# Substitutions in a minibinder against holo-[acyl-carrier-protein] synthase

The target was holo-[acyl-carrier-protein] synthase from Streptomyces.

Target sequence: MTSGRPVGVGLDVLDRDELKRLVTRGWFLRYCYAPEEIEQARALQGVRRLEYLAGRFAAKEAVLKALGRGLLQGVAPRNIRVERAADGSPRVELRGEAARVASRRTVRVSITHKKTVVAAAALLVQPE

Starting minibinder sequence: QSEEEEFGEDFFEFLKIAGFDPDNPKPPFPLDEKDLDELAKLNEGDEDMKEVIEFLKNYYEDKKNQ

The two are predicted to dock like this:
């Protein structure tokens, strides 16, 4: 196996209702989400919009932790774009400072929801 | 409740989600000025954001001197 080795892991669990007020704030959306994610959220309403934003928020927090960071520790979460691959699985594109911190390493994520709770895991992988 | 108070409460809630306690900032959560600069850049013209950023920069500077 030459695809790379795991070199970091991050986990995040949150109740989506913690974000209920924050997702109404433009400054929060602009800081925490990529422009494409904000645009996609505009097509959603109510609980579906909150679930979408919360899932990506949890994934971004997990990615930051895998990079050895946290929120407000030098890497804006908008630089961690979460998108869907053709098979429906989440994929991560790192930009700006997130990409610089990650260097040549890549990130894989998994996101799960149960009721109001969202959990995300991130695995930082270094190519060999 | 005033707009300024609601903004402050929401921003404080974000800090709490980030694990920041202004009265007892334990690792791993010191605020990084880079994030404050990004918030300012993304929100030019927002006086509430400007005031909070100034407050946090002063708070951070005071903690460095203790």
């Amino acid at each position: 196996m030459t695809s790379g080795r795991p070199v970091g892991v991050g986990l995040d669990v949150l109740d989506r209702d913690e974000l209920k007020r924050l997702v109404t704030r433009g400054w929060f959306l602009r800081y925490c989400y990529a422009p494409e994610e904000i645009e996609q959220a505009r097509a959603l309403q109510g609980v579906r919009r909150l679930e979408y934003l919360a899932g990506r928020f949890a994934a971004k927090e997990a990615v930051l932790k895998a990079l050895g960071r946290g929120l407000l520790q030098g890497v804006a979460p908008r630089n961690i774009r979460v998108e869907r691959a053709a098979d429906g699985s989440p994929r991560v594109e790192l930009r700006g400072e997130a990409a610089r911190v990650a260097s040549r390493r890549t990130v894989r994520v998994s996101i799960t929801h149960k009721k109001t709770v969202v959990a995300a895991a991130a695995l930082l992988v270094q190519p060999e | 409740q005033s707009e300024e108070e609601e903004f402050g409460e929401d921003f404080f809630e974000f800090l709490k989600i980030a694990g920041f306690d202004p009265d007892n900032p334990k690792p791993p959560f010191p605020l990084d000025e880079k994030d404050l600069d990004e918030l300012a850049k993304l929100n030019e013209g927002d006086e509430d954001m400007k005031e909070v950023i100034e407050f946090l920069k002063n708070y951070y500077e005071d903690k460095k001197n203790q």

All structures and outcomes described here were computed, and none was measured in an assay.

## Trial 1. Phe14Trp+Asp35Asn

Binder Phe14, in helix 1, lay among target Leu22, Trp27, Phe28, Tyr31, Cys32, Phe57 and Leu72. Binder Asp35, in helix 2, hydrogen-bonded to target Tyr31 and the backbone of Gln73 and Gly74. The Phe14Trp+Asp35Asn variant was predicted to bind far less strongly than the incumbent (the best design so far, here the starting one). It could not be placed reliably on the target. Tryptophan may have overfilled the pocket, or neutral asparagine may have accepted the hydrogen bonds less well.

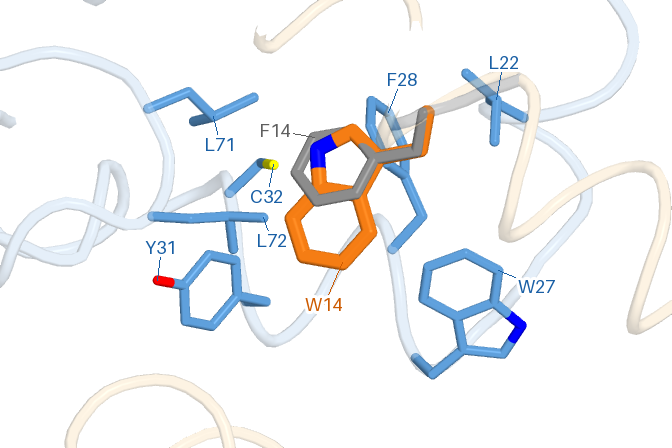
Phe14Trp among target residues including Trp27, Phe28 and Tyr31, with the old side chain gray, the new one orange and the target's residues blue. Only one of the repeated predictions is pictured each time, with dashes for its possible hydrogen bonds; the description keeps to bonds found in a majority of the models.

## Trial 2. Phe7Tyr+Asp10Glu

In binder helix 1, Phe7 rested against target Trp27, and Asp10 formed salt bridges with target Arg21 and Arg25. By the model's reckoning, Phe7Tyr+Asp10Glu made a weaker binder than the incumbent. The ring contact and both bridges survived, and binder Glu13 also paired with Arg21. However, Glu10 no longer packed against Arg21, and binder Glu6 lost its backbone hydrogen bond to Arg25. The longer acid may have fitted less snugly, although its effect was not isolated.

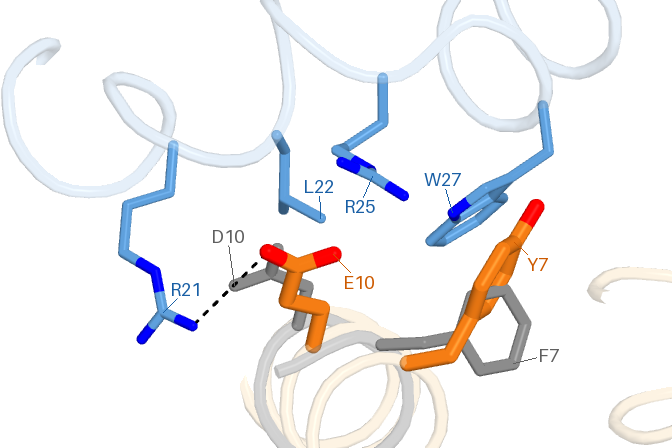
Asp10Glu and Phe7Tyr with target Arg21, Leu22, Arg25 and Trp27.

## Trial 3. Leu15Ile+Leu39Phe

Binder Leu15, in helix 1, grazed target Leu72, while Leu39, in helix 2, leaned on target Tyr31. Leu15Ile+Leu39Phe was expected to weaken binding greatly. Phe39 still met Tyr31, Ile15 had no lasting target contact, and binder Glu9 and Asp10 each lost an interaction with target Arg21. A bulkier ring or a β-branched residue could have disturbed the packing of the binder's helices.

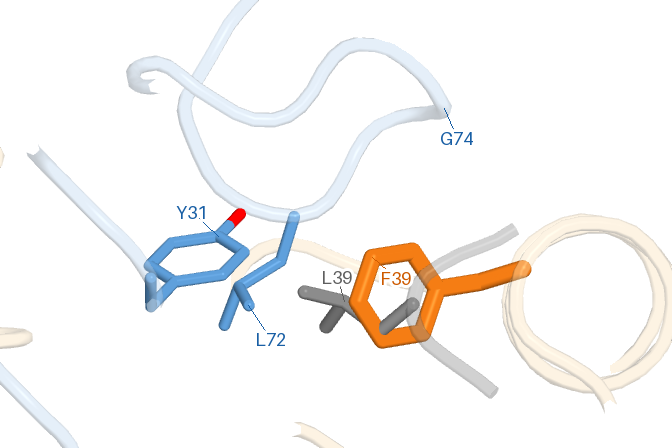
Leu39Phe with target Tyr31, Leu72 and Gly74, the old binder superimposed on the new pose.

## Trial 4. Asp10Trp+Asp35Asn

Asp10Trp+Asp35Asn removed two binder carboxylates, one paired with target Arg21 and Arg25, the other bonded to target Tyr31, Gln73 and Gly74. In the prediction, the variant bound much less strongly than the incumbent. No dependable complex emerged. Asp35Asn had now featured in two severe losses, which suggested a need for its charge without proving it.

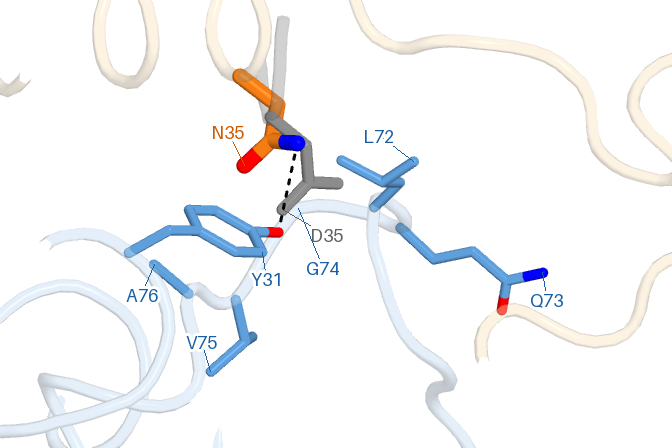
Asp35Asn with target Tyr31 and the loop from Leu72 to Ala76.

## Trial 5. Leu15His+Leu31Met

Binder Leu15 and the loop residue Leu31 both touched target Leu72, the former only lightly. The model rated the Leu15His+Leu31Met variant a far weaker binder than the incumbent. Its position on the target was uncertain. A polar histidine may have been unsuitable beside a leucine, or flexible methionine may have supported that contact less firmly.

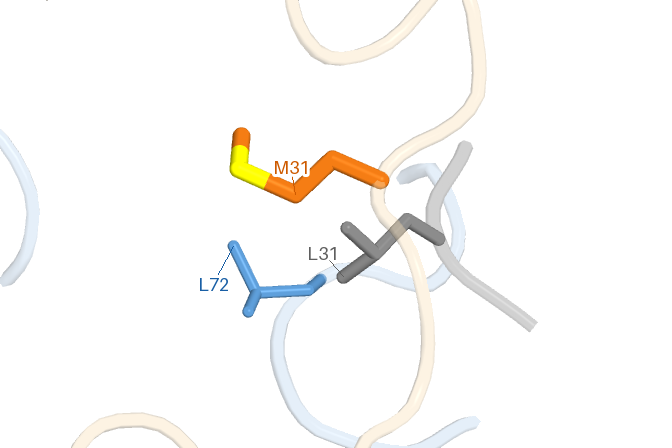
Leu31Met beside target Leu72, the variant superimposed on the earlier pose.

## Trial 6. Pro28Ile+Asn43Met

Of these two binder loop residues, Pro28 had no regular target partner, whereas Asn43 lay against target Trp27 and hydrogen-bonded to target Arg30. Pro28Ile+Asn43Met was expected to impair binding severely. The variant yielded no trustworthy arrangement. Methionine lacks the hydrogen-bonding amide of asparagine, and removing proline can loosen a loop, so either change could have been responsible.

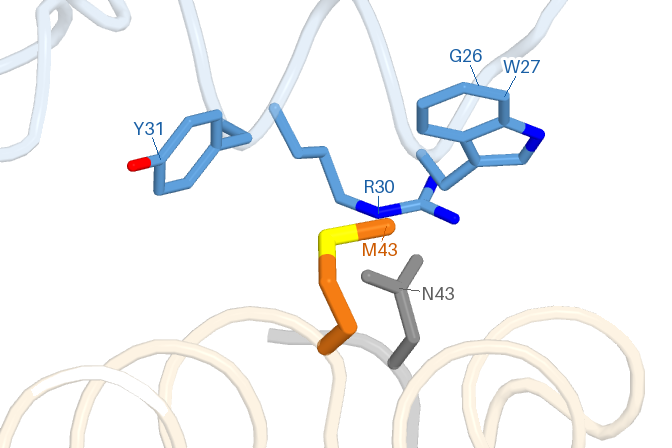
Asn43Met with target Trp27, Arg30 and Tyr31, the variant superimposed on the earlier pose.

## Trial 7. Phe14Leu+Met49Lys

Binder Phe14 filled the target's hydrophobic pocket, and Met49, in helix 3, touched target Trp27. When binding was computed for Phe14Leu+Met49Lys, the variant bound less strongly than the incumbent. Leu14 reached target Leu71 but gave up Leu22, Tyr31 and Cys32, while neither Lys49 nor binder Asn43 packed against Trp27. A partly emptied pocket and a less covered tryptophan were both plausible causes.

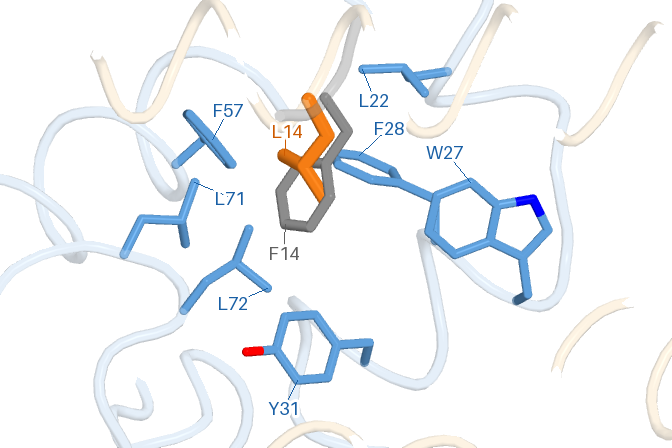
Phe14Leu among target Leu22, Trp27, Phe28, Tyr31, Phe57, Leu71 and Leu72.

## Trial 8. Asp35His+Asn43Met

Binder Asp35 was hydrogen-bonded to target Tyr31, Gln73 and Gly74, and binder Asn43 to target Arg30. According to the model, Asp35His+Asn43Met gave a much weaker binder than the incumbent. No bound geometry could be assigned with confidence. Histidine probably could not reproduce the bonds of a compact carboxylate, although the loss of the Asn43 amide may also have contributed.

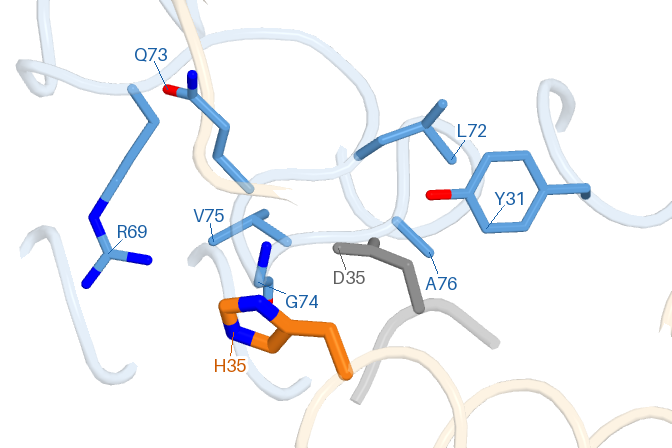
Asp35His with target Tyr31, Arg69 and Leu72 to Ala76, the variant superimposed on the earlier pose.

## Trial 9. Phe7Asp+Leu31Val

Binder Phe7 and Leu31 made nonpolar contacts with target Trp27 and Leu72, respectively. Phe7Asp+Leu31Val was expected to weaken binding. Val31 still reached Leu72, but Asp7 left Trp27 for a salt bridge with target Arg25, and binder Glu6 exchanged its backbone bond to that arginine for another bridge. The added charge pairs apparently did not compensate for the smaller nonpolar surface.

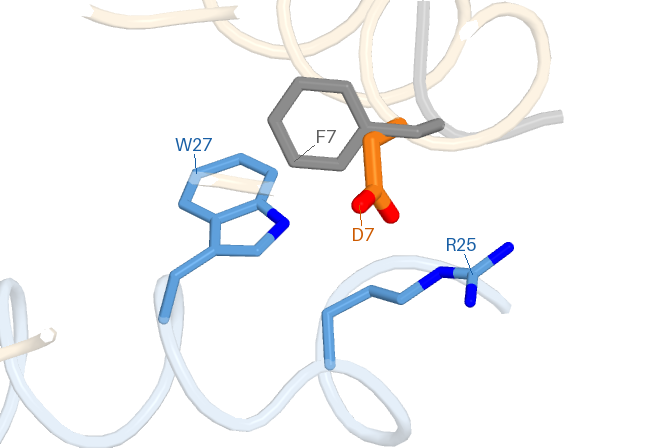
Phe7Asp with target Arg25 and Trp27.

## Trial 10. Glu9Lys+Leu42Thr

Binder Glu9, in helix 1, paired with target Arg21. Binder Leu42, in helix 2, touched target Arg30, Tyr31 and Arg78, and its backbone hydrogen-bonded to Arg30. The Glu9Lys+Leu42Thr variant was predicted to bind less strongly than the incumbent. Lys9 lost the salt bridge and Thr42 lost Tyr31, although binder Glu38 gained contacts with target Ala76 and Arg78. The charge reversal, the shorter side chain or both could have explained the decline.

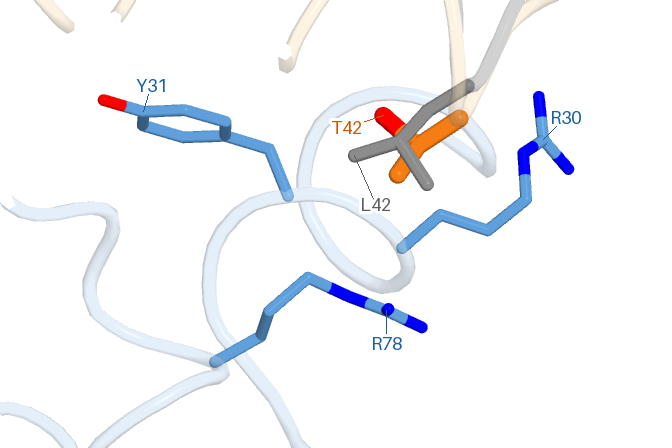
Leu42Thr with target Arg30, Tyr31 and Arg78.

## Trial 11. Phe11Leu+Lys34Tyr

Binder Phe11, in helix 1, adjoined target Trp27, and Lys34, in helix 2, formed a salt bridge with target Glu97. The model judged the Phe11Leu+Lys34Tyr variant a weaker binder than the incumbent. Leu11 stayed on Trp27, but Tyr34 found no stable partner and the binder shifted. Despite new salt bridges elsewhere, binder Leu31 lost its packing against target Leu72, and binder Asp32 its backbone hydrogen bond to that residue. This loosened hold on the target loop may have accounted for the result.

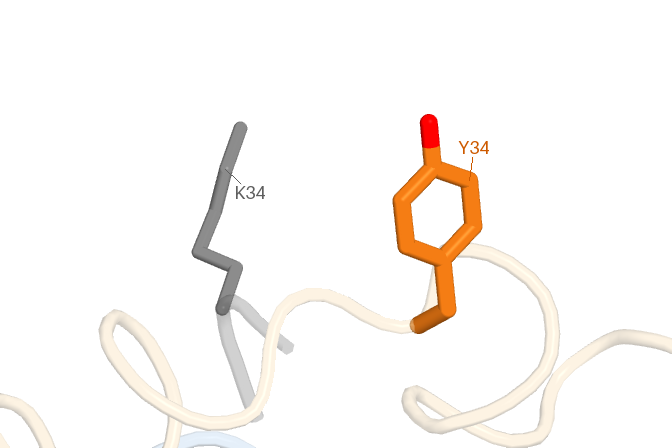
Lys34Tyr, the old binder superimposed on the new pose, with no target residue near enough to draw.

## Trial 12. Phe7Arg+Leu42Phe

Binder Phe7 sat on target Trp27, and Leu42 against target Arg30, Tyr31 and Arg78. Phe7Arg+Leu42Phe was expected to reduce binding sharply. Arg7 merely brushed target Arg25, while Phe42 met target Ala76 and Arg78 and lost the backbone bond to Arg30. The backbone bond between binder Asp32 and target Leu72 also disappeared. Arginine probably suited this basic surface poorly, and phenylalanine may have been too large for the leucine's niche.

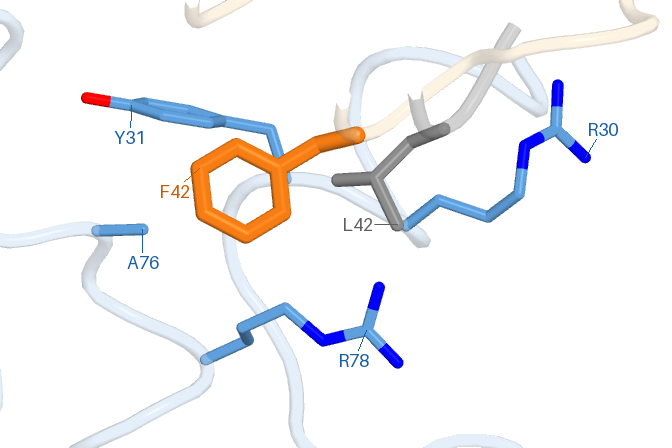
Leu42Phe with target Arg30, Tyr31, Ala76 and Arg78.

## Trial 13. Phe7Glu+Phe29Glu

Phe7Glu+Phe29Glu replaced two binder rings with acids, one ring lying on target Trp27 and the other in a loop without persistent target contact. The variant's computed binding was far weaker than the incumbent's. Its placement remained unresolved. Losing the Trp27 contact was a likely cost, and Phe29 may have helped to stabilize the binder's own fold.

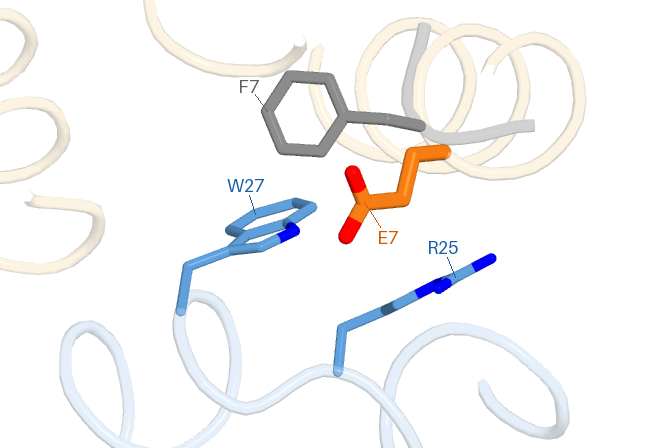
Phe7Glu with target Arg25 and Trp27.

## Trial 14. Phe7Tyr+Val52Ile

Binder Phe7 contacted target Trp27, whereas Val52, in helix 3, had no consistent target partner. By the model's reckoning, the Phe7Tyr+Val52Ile variant was a stronger binder than the incumbent, and both substitutions were carried forward. Tyr7 kept Trp27 and added packing against target Arg25, although binder Glu6 lost its backbone bond there. Ile52 stayed off the interface, where it may have improved internal packing. Because Phe7Tyr had also appeared in the weaker variant of trial 2, the gain could not be assigned to tyrosine alone.

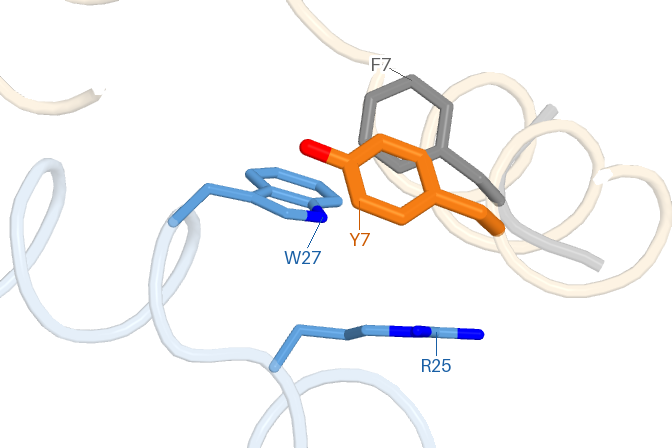
Phe7Tyr with target Arg25 and Trp27.

## Trial 15. Pro30Lys+Leu42Thr

In the new incumbent, binder loop residue Pro30 rested on target Gln73, and Leu42 still engaged target Arg30, Tyr31 and Arg78. Pro30Lys+Leu42Thr was expected to weaken binding greatly. No reliable complex was obtained. Threonine had lost the Tyr31 contact in trial 10 and may again have been too small, but an effect of the loop change could not be excluded.

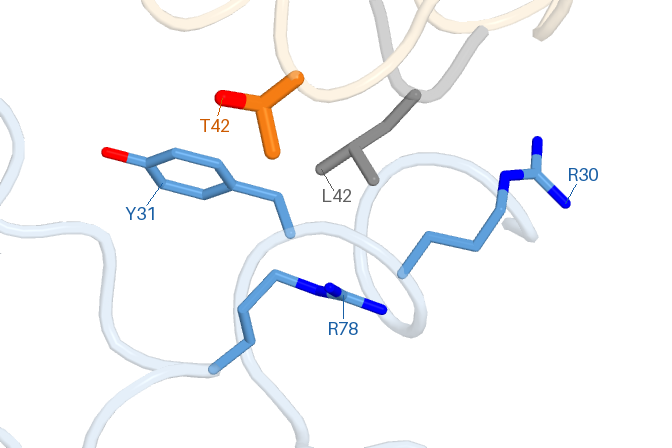
Leu42Thr with target Arg30, Tyr31 and Arg78, the variant superimposed on the earlier pose.

## Trial 16. Glu6Arg+Leu39Ala

Binder Glu6, in helix 1, skirted target Arg21 and Arg25, while Leu39 lay against target Tyr31. As modelled, the Glu6Arg+Leu39Ala variant bound much less strongly than the incumbent. Arg6 pressed against the like-charged Arg21, and Ala39 left Tyr31 and only grazed target Leu72. The binder shifted, and its Ala18 and Leu31 lost Leu72. Charge repulsion and a gap beside Tyr31 were both credible explanations.

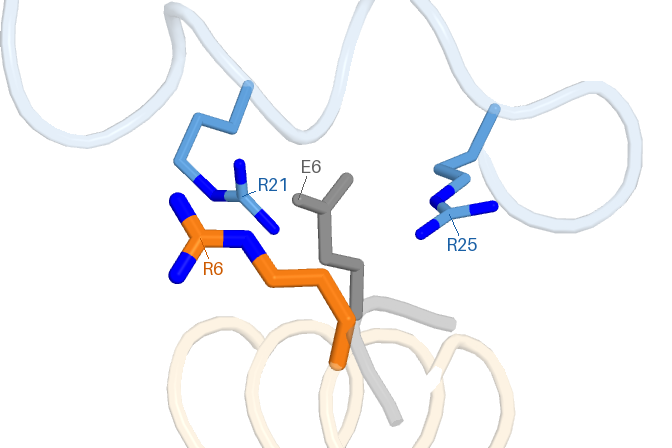
Glu6Arg with target Arg21 and Arg25.

## Trial 17. Pro30Lys+Lys34Tyr

Binder Pro30 touched target Gln73. Binder Lys34 touched target Gly74 and paired with target Glu97, but also lay near the positive charge of target Arg100. The model rated the Pro30Lys+Lys34Tyr variant a stronger binder than the incumbent, so both substitutions were retained. Tyr34 packed against Gly74 and Glu97, while Lys30 scarcely reached Gln73. Binder Asp35 and Glu38 lost packing against target Gly74 and Tyr31, respectively.

A neutral ring may have added surface while relieving repulsion from Arg100. Yet each substitution had earlier belonged to a losing pair, so either their partners, Leu42Thr and Phe11Leu, had caused those losses, or the benefit depended on the surrounding sequence.

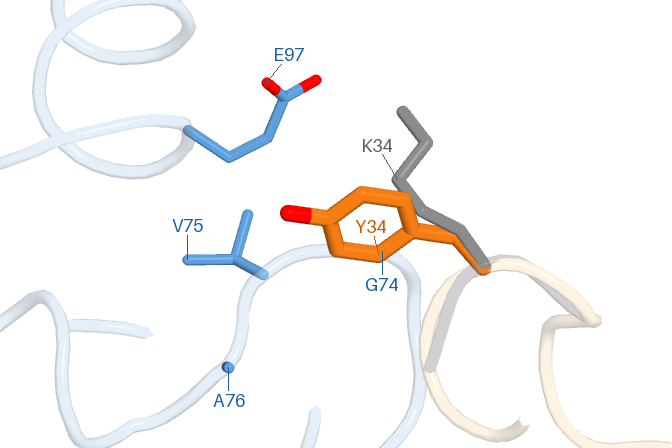
Lys34Tyr with target Gly74, Val75, Ala76 and Glu97.

## Trial 18. Asp48Glu+Met49Tyr

In binder helix 3, Asp48 made no sustained target contact, and Met49 lay on target Trp27. Asp48Glu+Met49Tyr was expected to impair binding severely. Tyr49 still touched Trp27 and Glu48 remained without a target partner, so the contacts did not explain the loss.

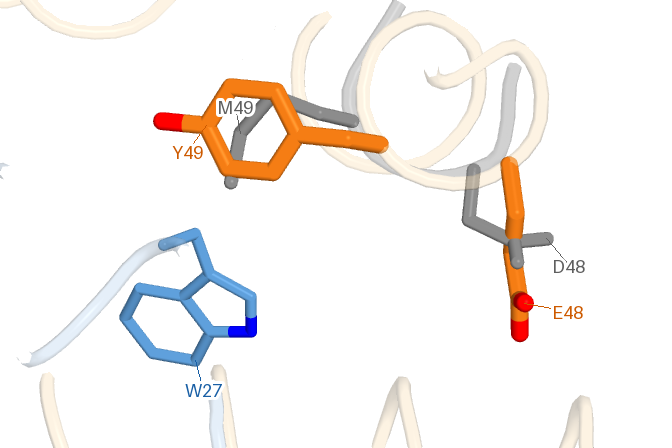
Met49Tyr and Asp48Glu with target Trp27.

## Trial 19. Glu38His+Met49Tyr

Binder Glu38, in helix 2, only just reached target Tyr31, while Met49 adjoined target Trp27. The Glu38His+Met49Tyr variant was predicted to bind far less strongly than the incumbent. His38 brushed target Ala76 and Arg78, Tyr49 kept Trp27, and binder Phe14 and Phe29 gained target Leu71 and Gln73, respectively. These contacts offered no clear cause, but two large losses sharing Met49Tyr suggested that a rigid ring fitted poorly there.

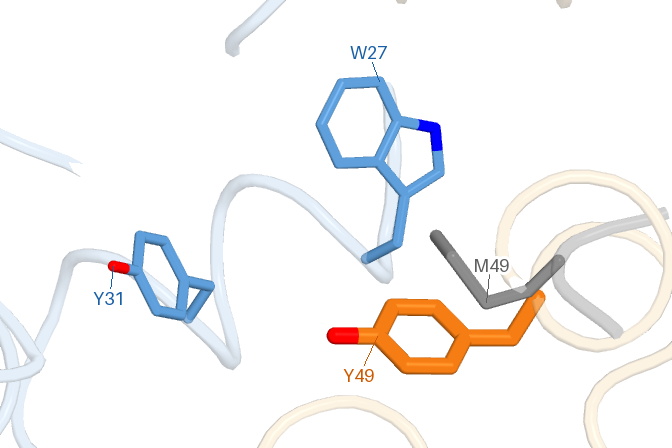
Met49Tyr with target Trp27 and Tyr31.

## The final design and the target's preferences

The best design was that of trial 17, which carried Phe7Tyr+Pro30Lys+Lys34Tyr+Val52Ile. It was predicted to bind far more strongly than the starting design, with a confidently modelled interface.

Final sequence: QSEEEEYGEDFFEFLKIAGFDPDNPKPPFKLDEYDLDELAKLNEGDEDMKEIIEFLKNYYEDKKNQ

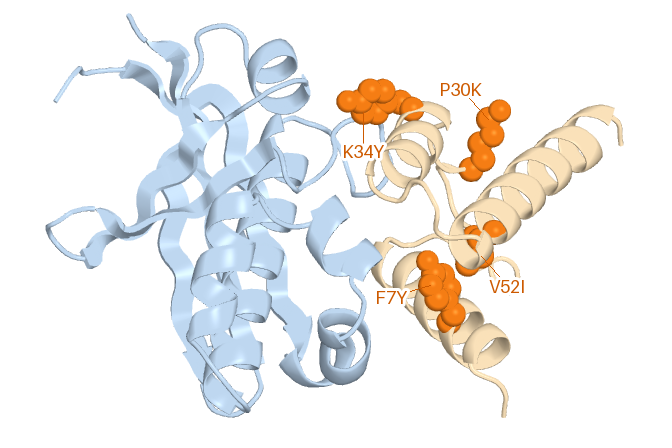
The whole final complex, with the target pale blue, the binder pale orange and the side chains that differ from the start as orange spheres.

Because substitutions always came in pairs, preferences at single positions remained inferences. The predictions favored a hydrophobic center, with binder Phe14 in the pocket lined by target Trp27, Phe28, Tyr31 and Phe57. Around it, they favored aromatic rings at binder positions 7 and 11 and methionine at 49 against target Trp27, leucines at 39 and 42 against target Tyr31, and leucine at 31 against target Leu72.

At the polar rim, the preferred design kept Asp10 paired with target Arg21 and Arg25, and Asn43 bonded to target Arg30. It held the target loop from Leu72 to Gly74 through the binder's Asp32 backbone and Asp35 carboxylate, with Tyr34 alongside.

The predictions disfavored variants that resized binder residues 14, 39 or 42, replaced Leu15, Asp35 or Asn43, put a charge at 7, or put lysine or tyrosine at 49. They also disfavored those with positive charges at binder positions 6 or 9, near the target's arginines. Overall, they favored preserving close nonpolar packing and the loop hydrogen bonds over trading them for extra salt bridges.